# Editing a minibinder against a NadR/Ttd14 AAA domain-containing protein

Target sequence: MKVLVLTGPESSGKSWLAEQLQARFGGRVVGEYVRHFIDEQRRDTCYADIPAIARGQLAWEDAARAERPALLILDTHLLSNILWSRILFGDCPDWLEPALLRRRYDLHLLLSPEGVAWSADGQRCQPELAQRQAFHRECQAWLERHRQPYRAIAGDWAERRRQAFAAVQGLLQDG

Starting binder sequence: MDVEILSFEIYEKREKAIAGYVRAKKDDNKYRIPFAYNLESKFFTILGYMKYFTKEFVEEIQRKGKKKFEELLKQ

Here is the predicted structure of the unmutated complex.
Amino acid sequence: MKVLVLTGPESSGKSWLAEQLQARFGGRVVGEYVRHFIDEQRRDTCYADIPAIARGQLAWEDAARAERPALLILDTHLLSNILWSRILFGDCPDWLEPALLRRRYDLHLLLSPEGVAWSADGQRCQPELAQRQAFHRECQAWLERHRQPYRAIAGDWAERRRQAFAAVQGLLQDG
Amino acid sequence: MDVEILSFEIYEKREKAIAGYVRAKKDDNKYRIPFAYNLESKFFTILGYMKYFTKEFVEEIQRKGKKKFEELLKQ
Repeated sequence: MKVLVLTGPESSGKSWLAEQLQARFGGRVVGEYVRHFIDEQRRDTCYADIPAIARGQLAWEDAARAERPALLILDTHLLSNILWSRILFGDCPDWLEPALLRRRYDLHLLLSPEGVAWSADGQRCQPELAQRQAFHRECQAWLERHRQPYRAIAGDWAERRRQAFAAVQGLLQDG
Repeated sequence: MDVEILSFEIYEKREKAIAGYVRAKKDDNKYRIPFAYNLESKFFTILGYMKYFTKEFVEEIQRKGKKKFEELLKQ
């Protein structure tokens, strides 16, 4: 089983790219639990919600891992919860980062917020470009600090697709 | 149609962030919307359920809310 993570800020094309990758390579896609949480609560999140959102995301990831697909495509993981908690609330529950670090991810695709036109998804507040750029920098810094395997994905939609396809093809050949 | 920021209610002060509600007006409608303000990055972010708001409204509240909230913090 190879575990691929799509990471990066809002409006960078993670869900679209997950769809493209699944169509090309097959596999199991796990979406963002926070979107489910927001639709059930009919409000955006506060700091007190972070533990429940994180547990829900981990539960979805664990259920998909138990299916043992050849390729597991995660439309983000706990890093997004950690970084958005810090960006919005200046804090993060202490257990989240150790919980993320105990897990193995074979490759991260880090999507840039720049170079693509954005459209509203209708669920969450649209962070300013500067906030999305800050999130992207924090994602990259975290991946590098913890020596996590990743590939930067940037450019227009066609360029992102080509870069992602090449990276995933290489990942599956390692196997 | 212009968005007017009326006032702020703070319910939580953390070391690196403030959380509260921003009261705003557009046309004849008044709104009370959750927000977070990061004291280090200076990001002012509203936390409303986006199905209730247009993108333009959100952007105006965040831009004007940041400005007015920072003026309040200088007092």

All structures and binding effects described here were computed, and none was measured.

## 1. F43->M

The first design replaced F43, on the binder's fourth strand, where it rested against target A130, Q131 and A134. Predicted affinity was lower, and the starting design remained the parent. No reliable binding arrangement emerged. The rigid ring may have steadied this parent in a way that flexible methionine could not.

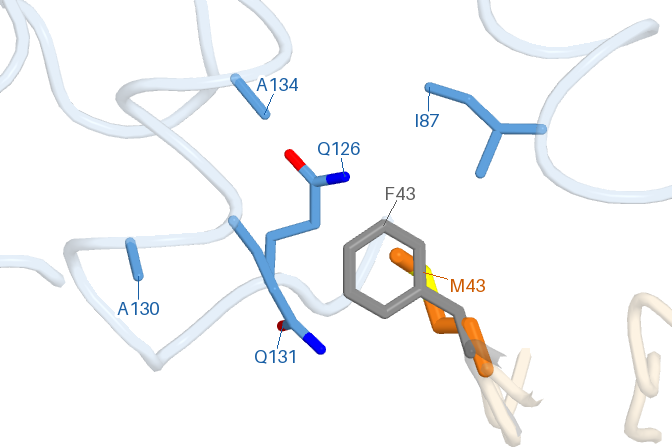
F43->M beside target I87, A130, Q131 and A134, with the old side chain gray, the new one orange and target residues blue. In every panel, a dashed line is a polar contact in that particular model; a bond that most other predictions lack is treated as absent in the text.

## 2. Y52->V, K55->M and Q62->M

These binder residues made only glancing contacts: loop residue Y52 with target R42, and the first helix's K55 and Q62 with target W118 and with C125, Q126 and E128, respectively. The design had lower predicted affinity and was dropped. Its placement on the target was uncertain, so the contacts offered no explanation.

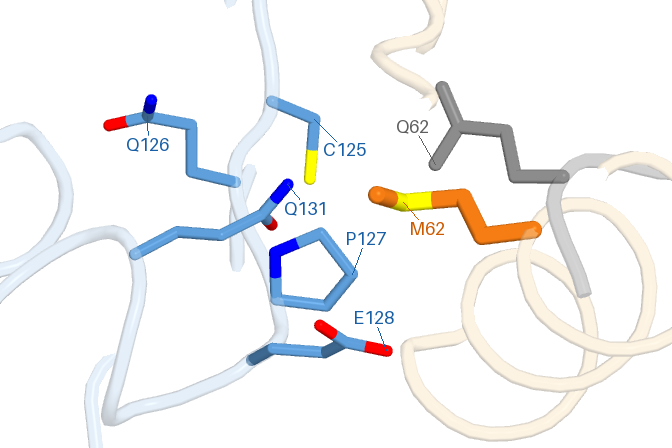
Q62->M near target C125, Q126, P127, E128 and Q131.

## 3. F43->L, Y52->E and Q62->H

Binder F43 lay against target A130, Q131 and A134, while Y52 grazed target R42 and Q62 grazed the C125 loop. Predicted affinity fell below the parent's, and the edits were discarded. Again the complex was poorly defined, and no single edit could be blamed.

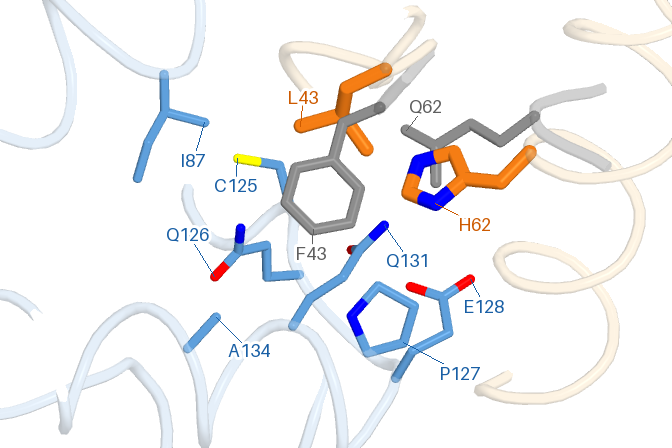
F43->L and Q62->H with target I87, P127, E128, Q131 and A134.

## 4. F43->L and L47->R

Along with F43 and its contacts around target Q131, this design changed L47, a fourth-strand residue lying against target D44 and F89. Predicted affinity was essentially unchanged, so the parent stayed. The binder docked differently, with L43 lacking a consistent partner and R47 only brushing target E128. The tie therefore said little about how either side chain suited the original site.

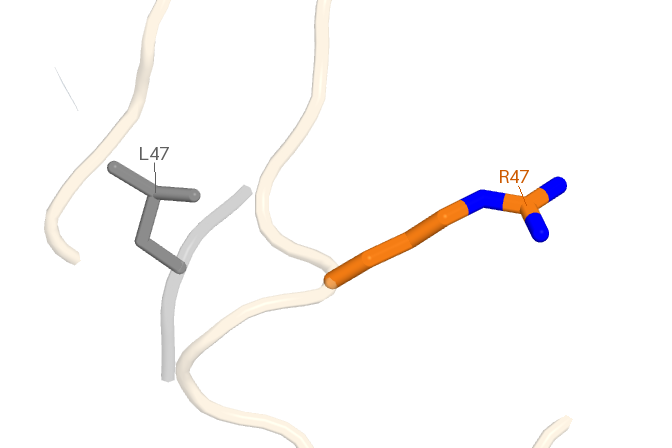
L47->R, with the parent overlaid on the new pose and no target residue near enough to draw.

## 5. F43->L, L47->Q and Y49->F

Binder F43 sat by target Q131, and L47 by target D44 and F89. Loop residue Y49 touched target I38 and R42 and hydrogen-bonded to D39. The edits gave lower predicted affinity and were not kept. No dependable pose was found. Losing the tyrosine hydroxyl or putting a polar amide beside target F89 could have contributed, as could losing the ring at 43.

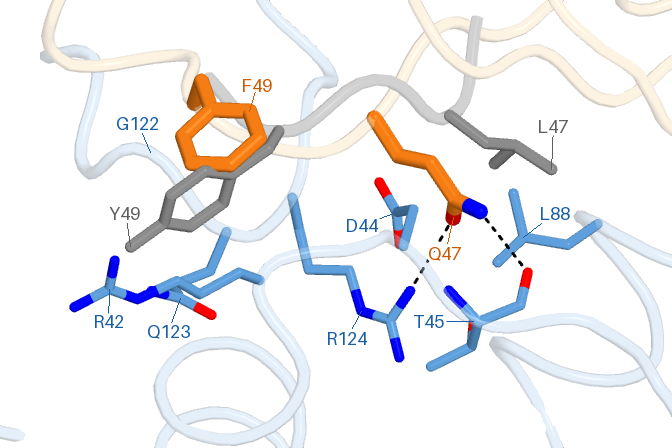
L47->Q and Y49->F among target R42, D44, L88, Q123 and R124.

## 6. F43->M and L47->M

Methionine replaced both binder F43, which touched target A130, Q131 and A134, and L47, which touched target D44 and F89. Predicted affinity came out lower, leaving the parent in place. As with F43->M alone, the binder's position was unresolved, although both new side chains were hydrophobic.

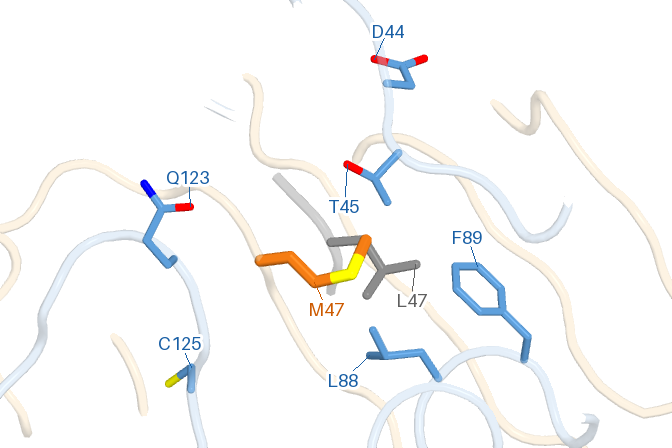
L47->M beside target D44, T45, L88 and F89.

## 7. Q62->H

Only binder Q62 changed, at the helix position that skimmed target C125, Q126 and E128. Predicted affinity was higher, and this design became the parent.

H62 settled against target P127, plausibly because a flat imidazole pairs well with a proline ring. The binder also moved. Its R14 gained contact with target F89 and a hydrogen bond to that residue's backbone, and P34 reached target D44, while T45 lost its hydrogen bond to target Q131. The same edit in design 3 had perhaps been masked by its companions.

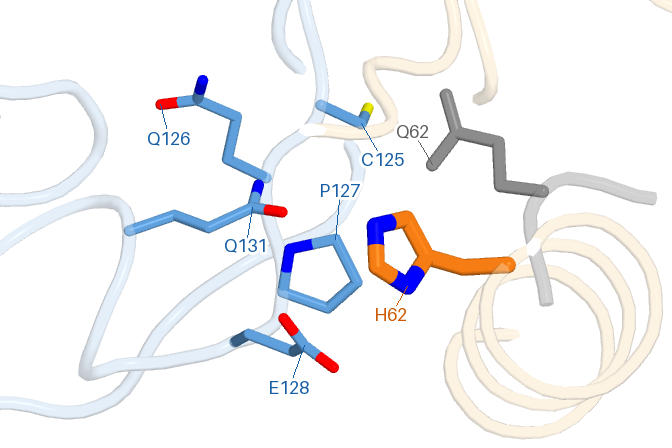
Q62->H next to target C125, Q126, P127, E128 and Q131.

## 8. F43->M and L47->M

In the repositioned parent, binder F43 touched target I87, Q131 and A134, and L47 touched target L88. The two methionines raised predicted affinity and were carried forward.

M43 kept target I87 and Q131, and M47 reached R124 as well as L88. Binder E12 gained a hydrogen bond to the target Y47 backbone, while F44 lost its backbone bond to target Q131. This pair had lowered predicted affinity in design 6, so the pose that came with H62 probably gave the flexible side chains a better setting.

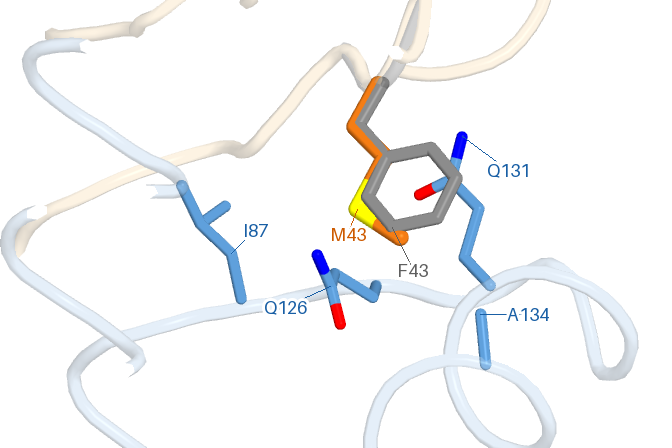
F43->M with target I87, Q126, Q131 and A134.

## 9. I46->F

Binder I46, on the fourth strand, joined target C125 through a hydrogen bond between backbones. Predicted affinity hardly moved, and the parent was retained. F46 preserved that bond and added side-chain contact with C125, and binder F44 and Y49 gained hydrogen bonds to target Q131 and Q123. Binder V58 lost contact with C125, however, so gains and losses may have balanced.

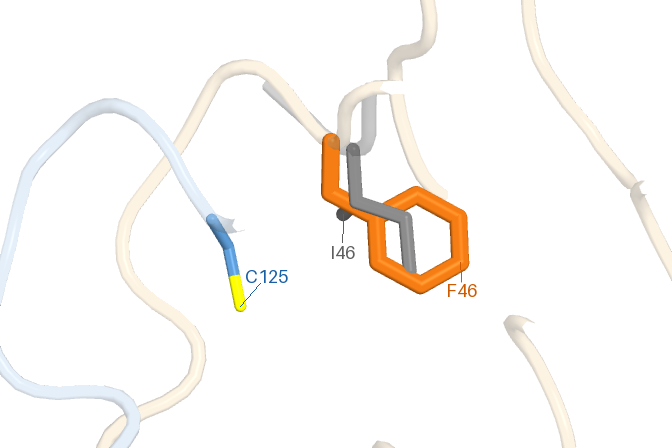
I46->F beside target C125.

## 10. N38->S

On the binder's third strand, N38 hydrogen-bonded to the backbone of target R86 and I87. Serine brought predicted affinity down and was rejected. S38 only grazed I87, and new contacts elsewhere did not make up for it. Its side chain was probably too short to reach the backbone groups that asparagine's amide had engaged.

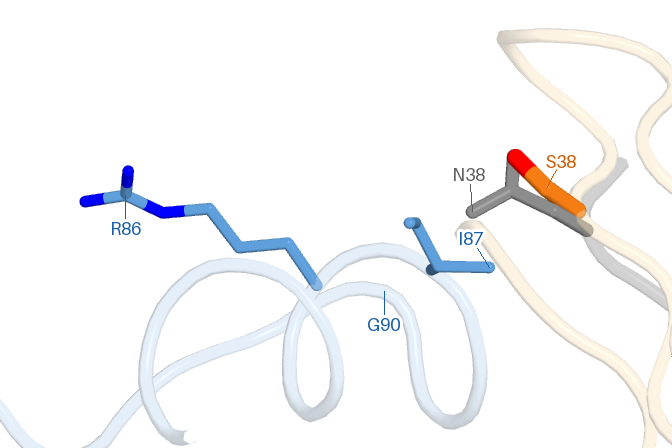
N38->S near target R86, I87 and G90.

## 11. A19->L and A36->S

Two binder alanines changed: A19 on the second strand, just within reach of target F89, and A36 on the third, against target L88. The result was higher predicted affinity and a new parent.

L19 made firmer contact with F89, and S36 added a hydrogen bond to the L88 backbone. Binder F44 and H62 gained hydrogen bonds to target Q131, while Y11, E12 and T45 lost theirs to other target residues. Covering an aromatic ring and satisfying a nearby backbone group could both have helped, but neither edit was tested alone.

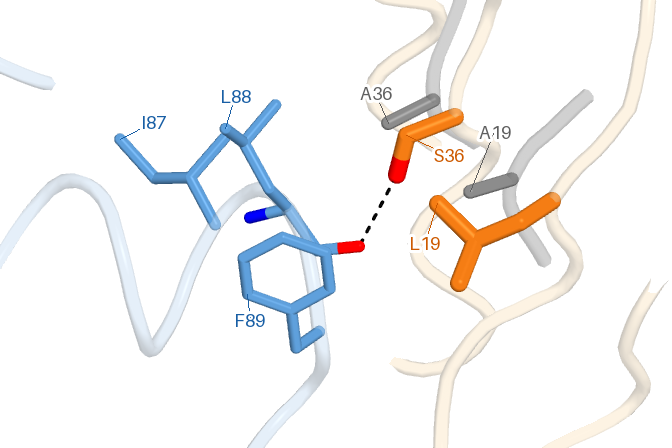
A36->S and A19->L with target I87, L88 and F89.

## 12. L19->Y

Tyrosine replaced the binder leucine resting against target F89. Predicted affinity was much lower, and L19 stayed. The binder slid, placing Y19 against target P127 and breaking contacts from M43, F44 and Y49 to target I87, Q131 and D39, respectively. The space beside F89 seemed to admit alanine or leucine but not a large ring.

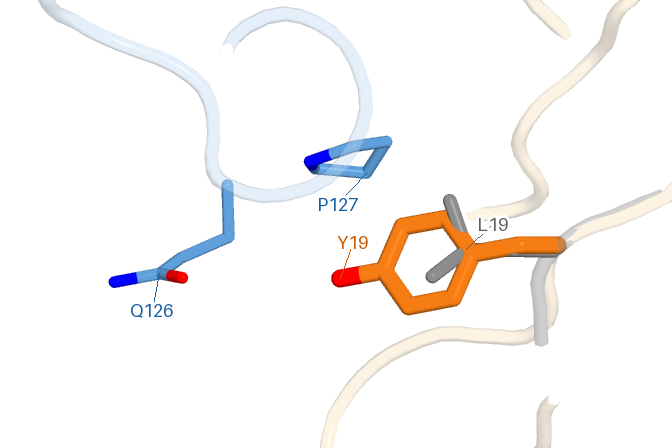
L19->Y near target Q126 and P127, with the parent overlaid on the new pose.

## 13. S36->A, I46->K and Y49->R

Binder S36 hydrogen-bonded to the target L88 backbone, and I46 to the C125 backbone. Y49 touched target I38 and Q123 and hydrogen-bonded to I38 and D39. This design was set aside with lower predicted affinity.

It bound in another orientation, with A36 on target P127 and K46 lacking a stable partner. R49 formed salt bridges with target E10 and E32 but lay near the positively charged R35. The new charge pairs apparently did not repay the loss of the earlier arrangement.

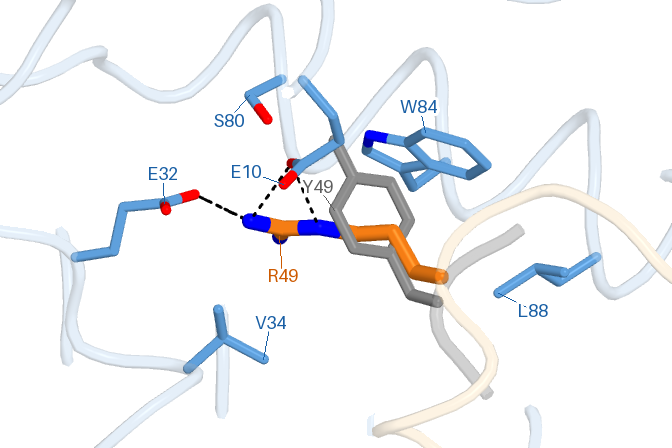
Y49->R among target E10, E32 and W84, with the parent overlaid on the new pose.

## 14. L19->W and H62->K

Binder L19 covered target F89, while H62 lay against target P127 and E128 and hydrogen-bonded to Q131. Predicted affinity dropped sharply, and neither edit was kept. In a rearranged complex, W19 met target E128 and A130, and K62 had no lasting contact. Tryptophan may have been too bulky, like tyrosine, though losing the histidine could also have mattered.

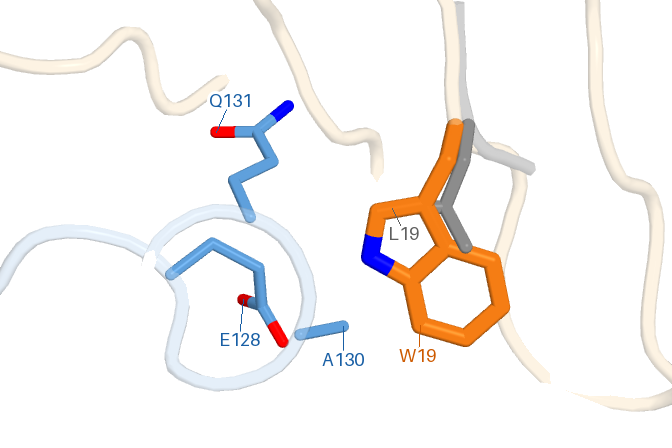
L19->W by target E128, A130 and Q131, with the parent overlaid on the new pose.

## 15. R14->W

R14, on the binder's first strand, touched target Y47 and F89, hydrogen-bonded to the F89 backbone and formed a salt bridge with D91. With tryptophan, predicted affinity was far lower, so the parent stood. The binder docked differently, putting W14 against target C125, Q126, P127 and A130. An indole probably could not replace arginine's combination of reach, charge and hydrogen bonding.

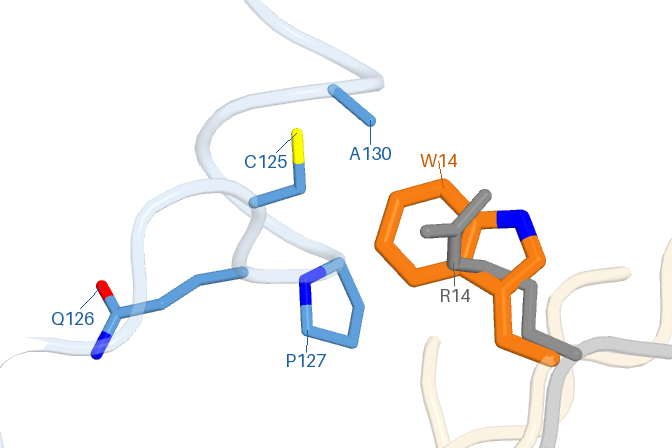
R14->W with target C125, Q126, P127 and A130, and the parent overlaid on the new pose.

## 16. I46->F

This edit returned in a parent now carrying L19 and S36, where I46 still shared a backbone hydrogen bond with target C125. Predicted affinity rose, and F46 was adopted.

The backbone bond persisted, but the ring made no clear target contact. Binder Y21 and T45 gained hydrogen bonds to target D44 and Q126, while H62 lost its contacts with target E128 and Q131, and V58 its contact with C125. The benefit was presumably indirect, and the contacts did not fully explain the difference from design 9.

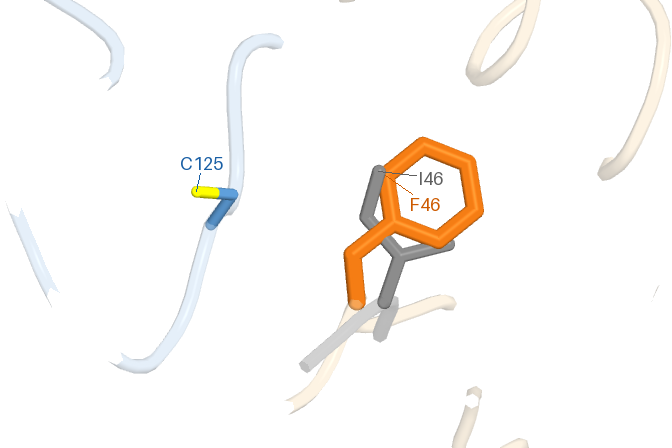
I46->F alongside target C125.

## 17. P34->R, Y49->N and K55->E

Binder P34, on the third strand, touched target D44. Y49 hydrogen-bonded to target D39 and Q123, and K55 lay against target W118 and bonded to its backbone. Together the edits gave higher predicted affinity and were kept.

R34 stayed against the acidic D44, though without a clear salt bridge, and N49 only brushed target D121, G122 and Q123. E55 spread across target W118, S119 and A120, hydrogen-bonding to the A120 backbone. Binder M47 and G48 gained contacts with D44 as Y21 lost its bond there. A closer fit to these target loops may explain the gain, but no edit could be credited alone.

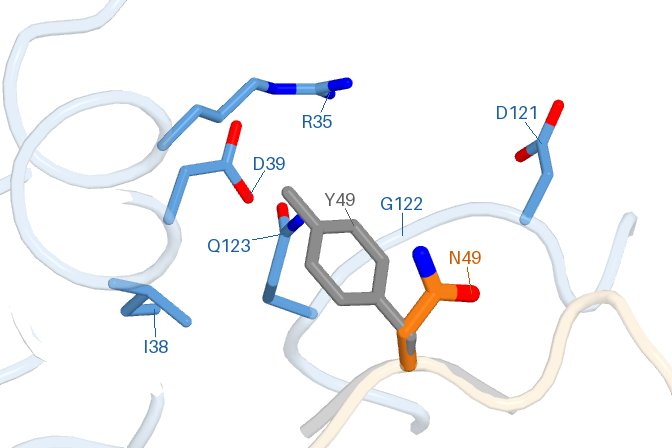
Y49->N near target D39, D121, G122 and Q123.

## The resulting binder

Design 17 was the best overall, with a confidently modelled interface and much higher predicted affinity than the start. It carried A19->L, P34->R, A36->S, F43->M, I46->F, L47->M, Y49->N, K55->E and Q62->H.

Final binder sequence: MDVEILSFEIYEKREKAILGYVRAKKDDNKYRIRFSYNLESKMFTFMGNMKYFTEEFVEEIHRKGKKKFEELLKQ

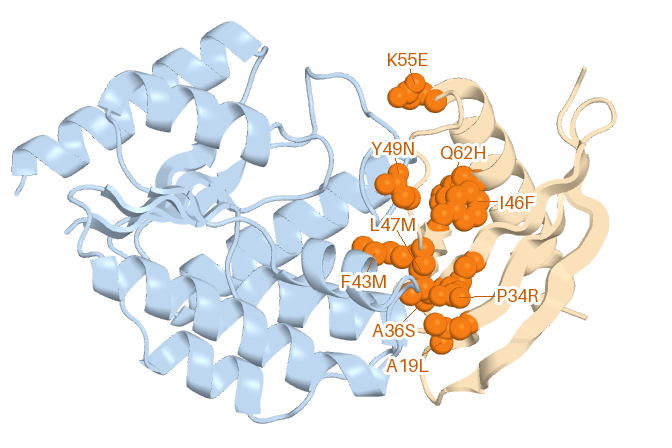
The whole final complex, with the target pale blue, the binder pale orange and side chains that differ from the start as orange spheres.

## What this target wants from a binder

Around the target's R86 to F89 helix segment, the predictions favored hydrophobic cover together with hydrogen bonds to the backbone. Binder R14, N38 and S36 supplied those bonds, with the clearest evidence for arginine at 14 and asparagine at 38. Leucine at 19 and methionine at 43 and 47 supplied the cover, the methionines being favored only once H62 was present.

Along the target's W118 to E128 loop, the favored design made backbone hydrogen bonds from binder positions 46, 48 and 51. It placed histidine at 62 against target P127, phenylalanine at 46 and, on less direct evidence, glutamate at 55 beside target A120.

The predictions disfavored large aromatics at 14 or 19, a shorter side chain at 38, and replacing F43 before H62 was in place. Because the same edits fared differently in different parents, these preferences are best applied within the pose that produced them.